# Changing a minibinder against a MarR-type protein

The target is an HTH marR-type domain-containing protein from Ktedonobacterales. Its site is mostly helical and combines nonpolar side chains, charged groups and accessible backbone.

Target sequence: MTHDEHVDQAHVLFQSLVQAVLARLTQDWADRGLSLPQIRLLFVLFHLAPATIGQIADRLHIGQSAASLQVDKLVQAHLAERSDDPNDRRRAIVRLTPAGEALLGRQRAGQQRLHAILNDLDDTQLSVVINTLTTILALAESEGLFEEGFHD

Starting binder, 89 residues in length: SKIATLSLAIRALKLAKKNVEAEAADDDEDGKDVVKDLDDAIDYVEKAREKVSKIDEDSPEAKKLYQEAMDEANDILLIANVYKARKNQ

Here is the predicted structure of the unmutated complex.
Amino acid sequence: MTHDEHVDQAHVLFQSLVQAVLARLTQDWADRGLSLPQIRLLFVLFHLAPATIGQIADRLHIGQSAASLQVDKLVQAHLAERSDDPNDRRRAIVRLTPAGEALLGRQRAGQQRLHAILNDLDDTQLSVVINTLTTILALAESEGLFEEGFHD
Amino acid sequence: SKIATLSLAIRALKLAKKNVEAEAADDDEDGKDVVKDLDDAIDYVEKAREKVSKIDEDSPEAKKLYQEAMDEANDILLIANVYKARKNQ
Repeated sequence: MTHDEHVDQAHVLFQSLVQAVLARLTQDWADRGLSLPQIRLLFVLFHLAPATIGQIADRLHIGQSAASLQVDKLVQAHLAERSDDPNDRRRAIVRLTPAGEALLGRQRAGQQRLHAILNDLDDTQLSVVINTLTTILALAESEGLFEEGFHD
Repeated sequence: SKIATLSLAIRALKLAKKNVEAEAADDDEDGKDVVKDLDDAIDYVEKAREKVSKIDEDSPEAKKLYQEAMDEANDILLIANVYKARKNQ
């Protein structure tokens, strides 16, 4: 088998892997009309909720008014909700709705499936995968640099 | 090791940042938001790596720092991938 045929096989297999496993991870987000900051906030809530506006603002490195506006957009989309803090009625608690949890659950299930596939490989196979992907990433980084600065 | 894995995550985040910067125009608010998120994630994972390097890697504290940093890296890499998918539409 020639080098060109090996390259073609690797390319077809990579596209099949992207299609079968990886493309699903972004598809639900592309179709829902959420802004990228709103998706970021959903991830923050998954890890932090129940959370105050101040806690959210600190995690996102934004002001409390900006955090409050982002939360309001998720509330309007029915993905998050505010409720009073039962221990301090002067601050609101933000959490995910069942719809917000379901959306994140689908994304996390895709991540868990990829992790499970990799976990079924033995250490020799994993080392080959890690070394090969590391090489490909280094080449991708170098080729971008060469394209821009080749004639310095 | 946890240090090696965190270092790989930092490299992946830095590559994603370069790719988003190359595609973002001056008025691309989504690109600016994603670059900020990538910068914040890089700083977060670098600080976690530093803390883990100073304690027992198998301790509960190191495991928690490691897992939180890997979750952050994976979340922000996903957001960068959504940005790229939308940019290509």

Nothing here is measured: all structures and effects on binding are computed predictions.

## Step 1: Threonine in place of Asp37, serine in place of Asp75

Problem: Would this variant lose grip on the target?

Solution: No, its predicted grip stays about the same, so the starting design stands. On helix 2, Thr37 touches target Arg40 as aspartate does. On helix 3, Ser75 still meets target Phe43 but drops the hydrogen bond to target His47, which may be dispensable.

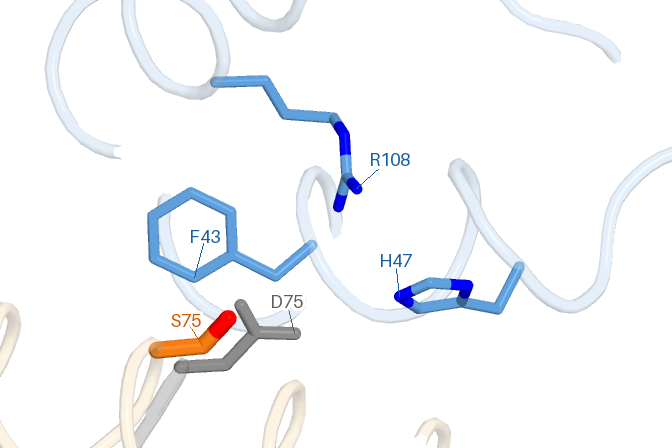
Serine (orange) in place of Asp75 (gray), with target Phe43 and His47 (blue). These views use one predicted model apiece and draw its polar contacts as dashes; the description keeps to bonds found in a majority of the models.

## Step 2: Alanine in place of Val34

Problem: Would this change be worth keeping?

Solution: Yes, predicted binding improves, making this the best design so far. Either side chain on helix 2 only grazes target Leu36, so local contacts do not explain the gain. Elsewhere, binder Arg86 adds a hydrogen bond to the backbone of target Ala30.

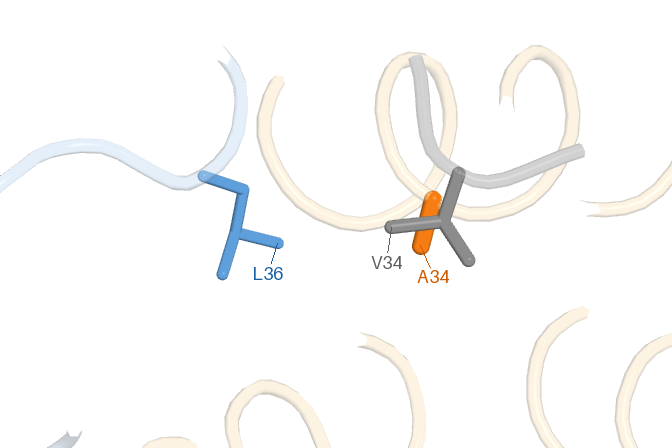
Alanine in place of Val34, with target Leu36.

## Step 3: Phenylalanine in place of Leu78

Problem: Is this a better binder than the best design so far?

Solution: No, they are predicted to be on par, and leucine stays. On helix 3, the ring keeps leucine's contacts with target Thr26, Trp29, Phe43 and Gln107 and adds target Leu25. Binder Asn81 and Val82 lose target Thr26, perhaps offsetting that gain.

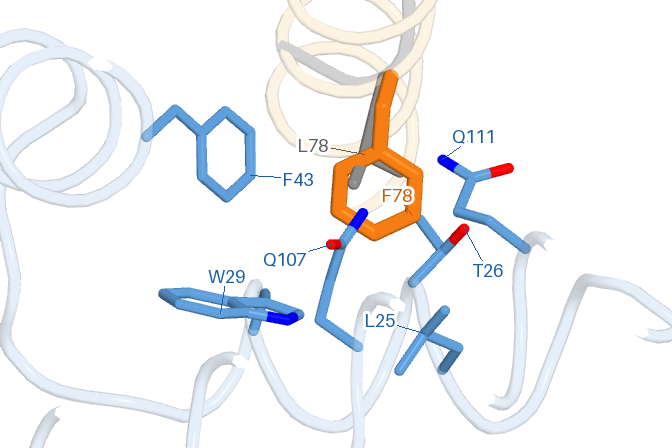
Phenylalanine in place of Leu78, with target Leu25, Trp29 and Phe43.

## Step 4: Asparagine in place of Ala85, lysine in place of Arg86

Problem: Is this variant worse at binding?

Solution: Yes, it is predicted to be far worse and is dropped. Near the end of helix 3, Asn85 gains a hydrogen bond to target Thr26, but Lys86 loses arginine's bonds to the backbone of target Trp29, Ala30 and Leu34. Lysine keeps the charge, yet its single amine probably cannot bridge several carbonyls as arginine's broad guanidinium does.

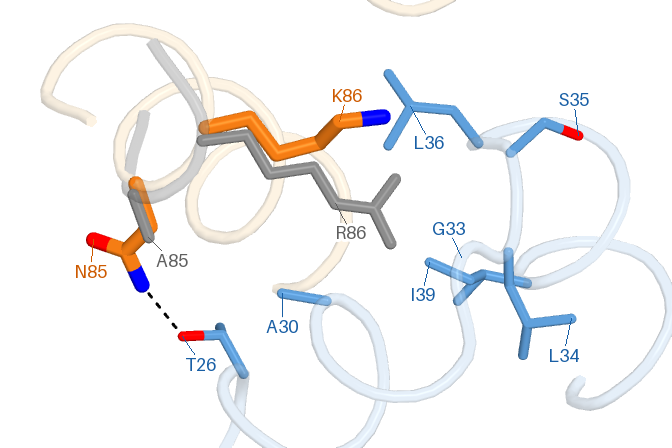
Asparagine and lysine in place of Ala85 and Arg86, with target Thr26, Ala30 and Leu34.

## Step 5: Alanine in place of Asn19, glutamate in place of Ile79

Problem: Does this pair make a better or a worse binder?

Solution: A worse one, by prediction, so neither is kept. Ala19 on helix 1 newly touches target Phe146. Ile79 on helix 3 lies against target Leu36, Arg40 and Phe43, whereas glutamate retains only the first. A charge likely suits this largely nonpolar patch poorly.

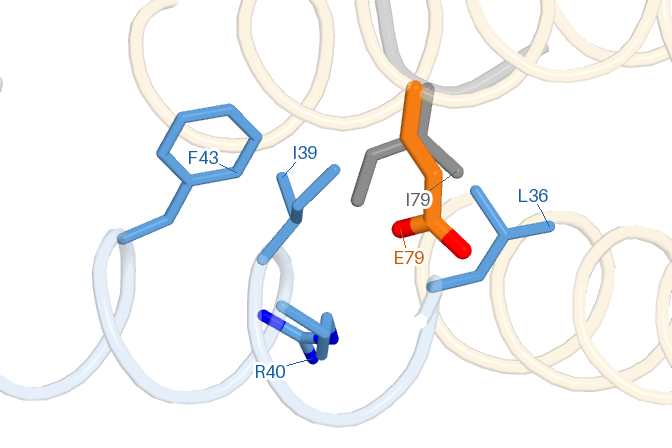
Glutamate in place of Ile79, with target Leu36, Arg40 and Phe43.

## Step 6: Isoleucine in place of Lys36, glutamine in place of Ile79

Problem: Would these changes be expected to raise or lower binding?

Solution: Lower it greatly, as modelled, and both are discarded. On helix 2, Ile36 trades a hydrogen bond to target Leu60's backbone for contact with target His61. Gln79 keeps only target Phe43, and the binder shifts position. Even uncharged polarity may be unwelcome at 79, though either change could be responsible.

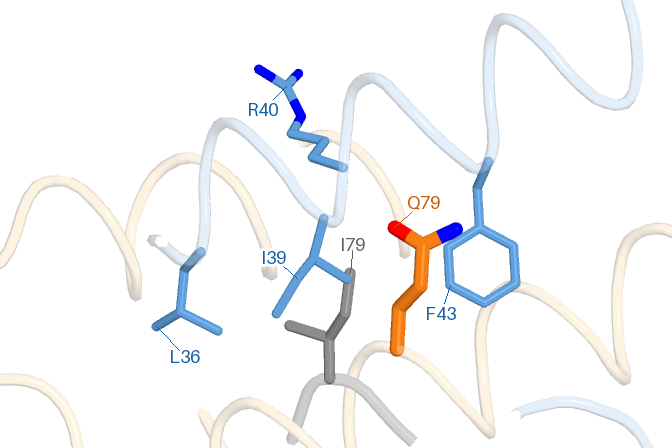
Glutamine in place of Ile79, with target Leu36, Arg40 and Phe43.

## Step 7: Valine in place of Ile79, glutamine in place of Ala85

Problem: If made, would this variant lose grip?

Solution: Yes, its grip is expected to loosen, so it is set aside. Valine remains nonpolar but, one carbon smaller, no longer reaches target Arg40. Gln85 gains a hydrogen bond to target Thr26, while binder Val82 and Arg86 lose interactions with target Ala30. The cost could come from either position.

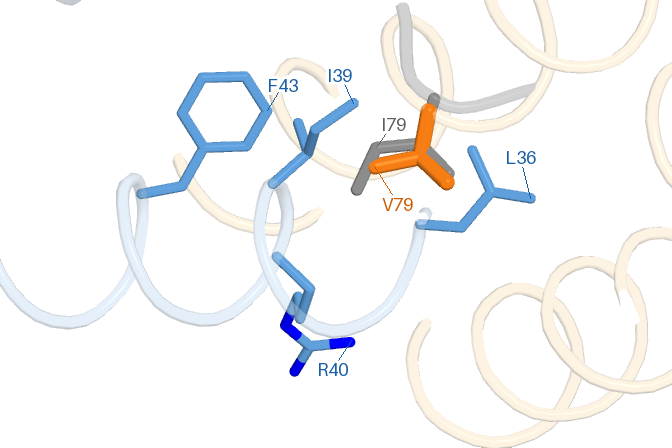
Valine in place of Ile79, with target Leu36, Arg40 and Phe43.

## Step 8: Leucine in place of Lys18, tyrosine in place of Leu78

Problem: Would this pair be worth adopting?

Solution: No, computed binding declines. Leu18 on helix 1 gives up lysine's salt bridge to target Glu141. Tyr78 gains target Leu25 and a hydrogen bond to target Trp29, but loses target Thr26. The missing charge pair or the added hydroxyl could be the cause.

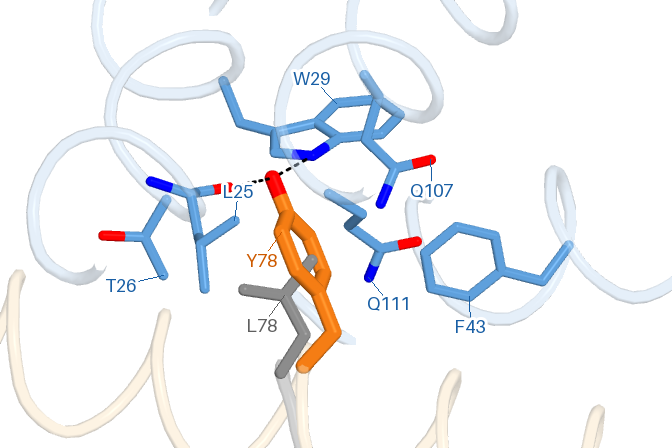
Tyrosine in place of Leu78, with target Leu25, Trp29 and Phe43.

## Step 9: Glycine in place of Ala12, tyrosine in place of Arg86

Problem: Does this version outdo the best design so far?

Solution: No, it is predicted to be a much poorer binder and is dropped. Tyr86 rests against target Ala30 and Leu36, but of arginine's backbone bonds it keeps only that to target Leu34. Position 12 makes no lasting target contact either way, although flexible glycine may destabilize helix 1.

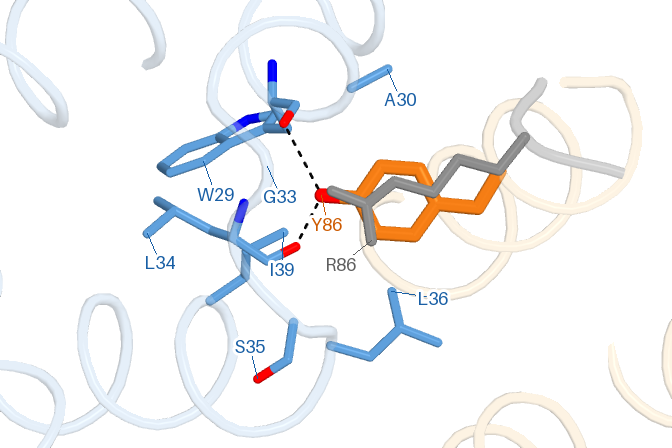
Tyrosine in place of Arg86, with target Ala30, Leu34 and Leu36.

## Step 10: Tyrosine in place of Asp71

Problem: Is this variant worse at binding the target?

Solution: No, it is modelled as equivalent, and aspartate stays. Both side chains lean on target His47 from helix 3, suggesting that this contact needs neither a charge nor a ring.

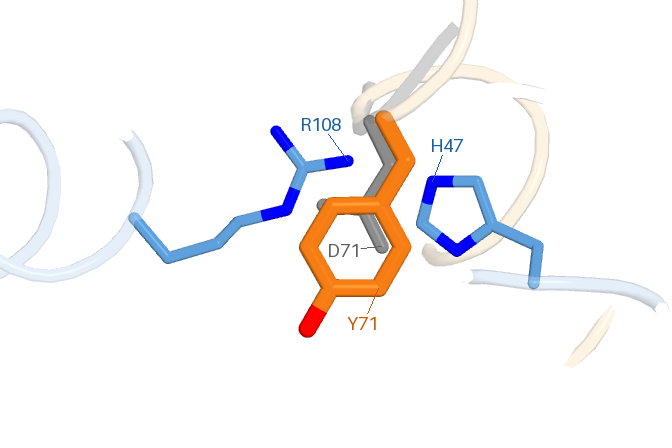
Tyrosine in place of Asp71, with target His47 and Arg108.

## Step 11: Alanine in place of Asn19, tryptophan in place of Ala34

Problem: Is the result a better or a worse binder?

Solution: A far worse one in the prediction, so both are rejected. Ala19 gains packing and a backbone hydrogen bond with target Phe146. Where Ala34 only brushes target Leu36, tryptophan presses on target Arg40. The binder shifts and loses contacts with target Pro37, His47 and Leu60, plausibly because the bulky ring displaces helix 2.

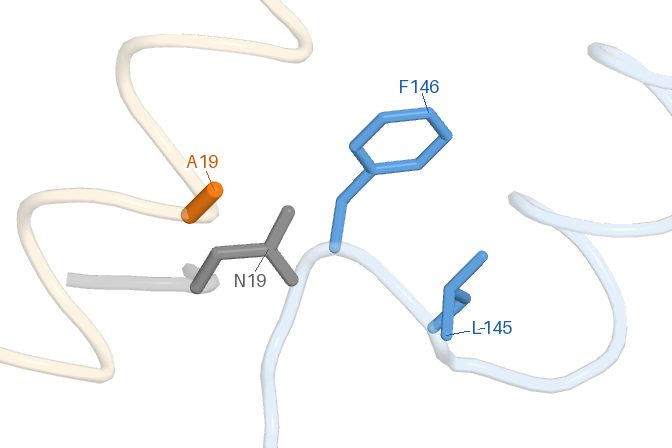
Alanine in place of Asn19, with target Leu145 and Phe146.

## Step 12: Alanine in place of Asp37, phenylalanine in place of Leu78

Problem: Would this pair be expected to raise or lower binding?

Solution: Raise it, by prediction, and this becomes the best design so far. Phe78 again adds target Leu25. Ala37 still touches target Arg40, whose salt bridges pass from binder Asp37 and Glu72 to binder Asp40. Since phenylalanine alone makes little difference in step 3, alanine appears to matter, by itself or together with the ring. Charge removal may not be the whole explanation, as the threonine-bearing variant in step 1 gains nothing.

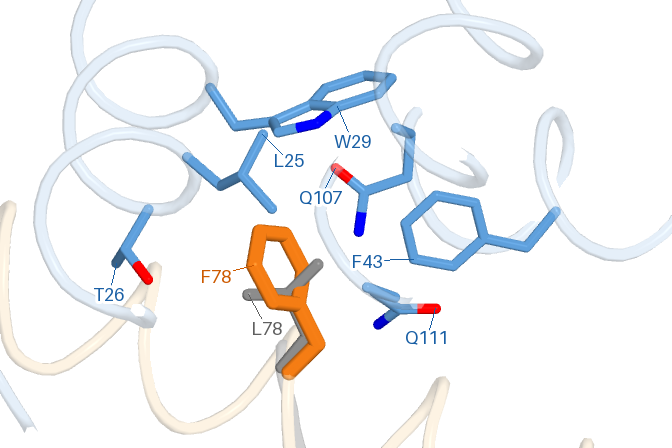
Phenylalanine in place of Leu78, with target Leu25, Trp29 and Phe43.

## Step 13: Glycine in place of Val82

Problem: Would this change cost the binder its grip?

Solution: Yes, its predicted grip loosens sharply, so valine stays. From helix 3, valine nestles against target Trp29, Ala30 and Leu36, while glycine hardly reaches the surface. Binder Phe78 also loses target Thr26 and Trp29. Removing the side chain probably leaves a gap and makes the helix less stable.

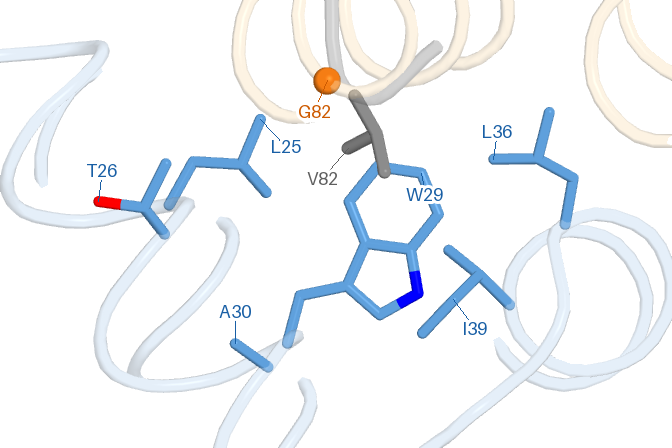
Glycine in place of Val82, with target Trp29, Ala30 and Leu36.

## Step 14: Glutamate in place of Asn19

Problem: Is this change worth keeping for binding?

Solution: Not especially; predicted binding barely moves, and it is left out. Neither residue holds a target contact, so the new charge apparently finds no partner.

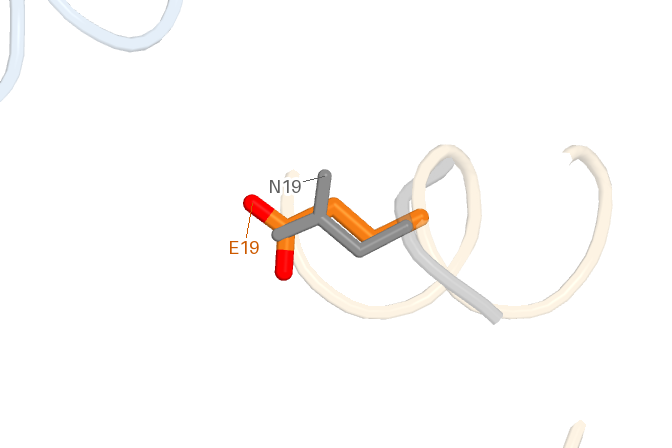
Glutamate in place of Asn19, with no target residue nearby.

## Step 15: Lysine in place of Glu46

Problem: Is this version the better binder?

Solution: No, it is computed to match the best design so far, which stands. This helix 2 position makes no stable target contact with either charge, which likely explains the tolerance.

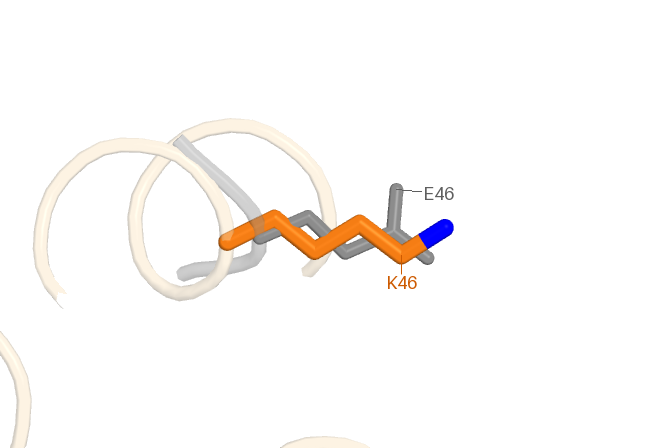
Lysine in place of Glu46, with no target residue in range.

## Step 16: Asparagine in place of Arg86

Problem: Does this variant bind worse than the best design so far?

Solution: Yes, it is predicted to be worse, and arginine stays. The shorter asparagine just skims target Ala30 and loses the bonds to the backbone of target Trp29, Ala30 and Leu34. Made alone, this change is the clearest sign that arginine's reach and hydrogen bonding matter.

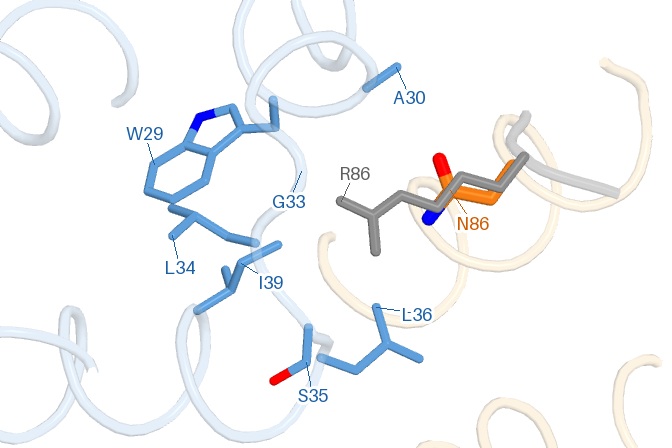
Asparagine in place of Arg86, with target Trp29, Ala30 and Leu34.

## Step 17: Aspartate in place of Lys47

Problem: Does this make the binder better or worse?

Solution: Neither; modelled binding stays comparable, and lysine remains. Neither side chain on helix 2 engages the target consistently, so reversing the charge probably leaves the interface undisturbed.

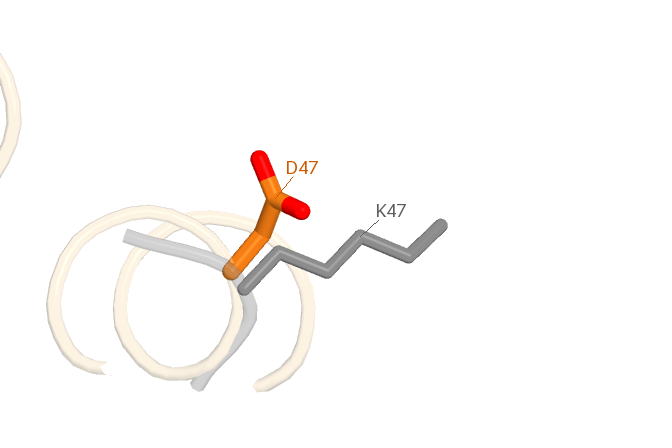
Aspartate in place of Lys47, with no target residue close by.

## What this target wants from a binder

The best design overall carries alanine in place of Val34, alanine in place of Asp37 and phenylalanine in place of Leu78. It is predicted to bind far better than the start, with a confidently modelled interface.

Final sequence: SKIATLSLAIRALKLAKKNVEAEAADDDEDGKDAVKALDDAIDYVEKAREKVSKIDEDSPEAKKLYQEAMDEANDILFIANVYKARKNQ

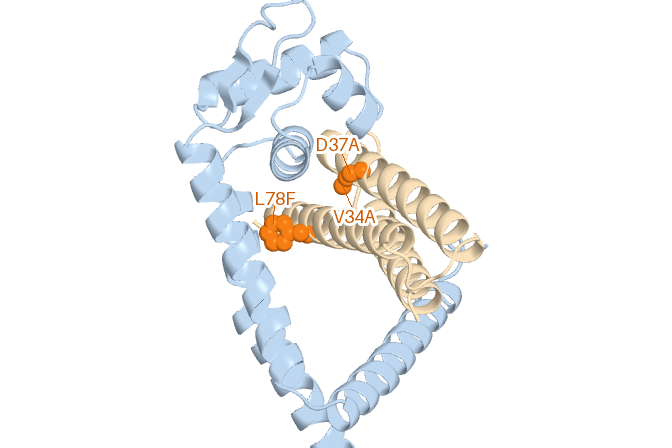
The final complex, with the target pale blue, the binder pale orange and the changed side chains as orange spheres.

The predictions favor a nonpolar face on binder helix 3, laid against target Trp29, Leu36 and Phe43: phenylalanine or leucine at 78, isoleucine at 79 and valine at 82. Further along, they favor arginine at 86 to hydrogen-bond with the target's backbone.

On binder helix 2, they favor small alanines at 34 and 37, the latter tested only alongside Phe78. Salt bridges surround this core, joining binder Asp40, Glu72 and Arg11 to target Arg40, Arg59 and Glu141, respectively. Binder positions 19, 46, 47 and 71 tolerate the single changes tried.

The clearest things to avoid are glycine at 82 and the loss of Arg86. Paired changes also argue, less firmly, against a polar or smaller residue at 79 and a bulky one at 34.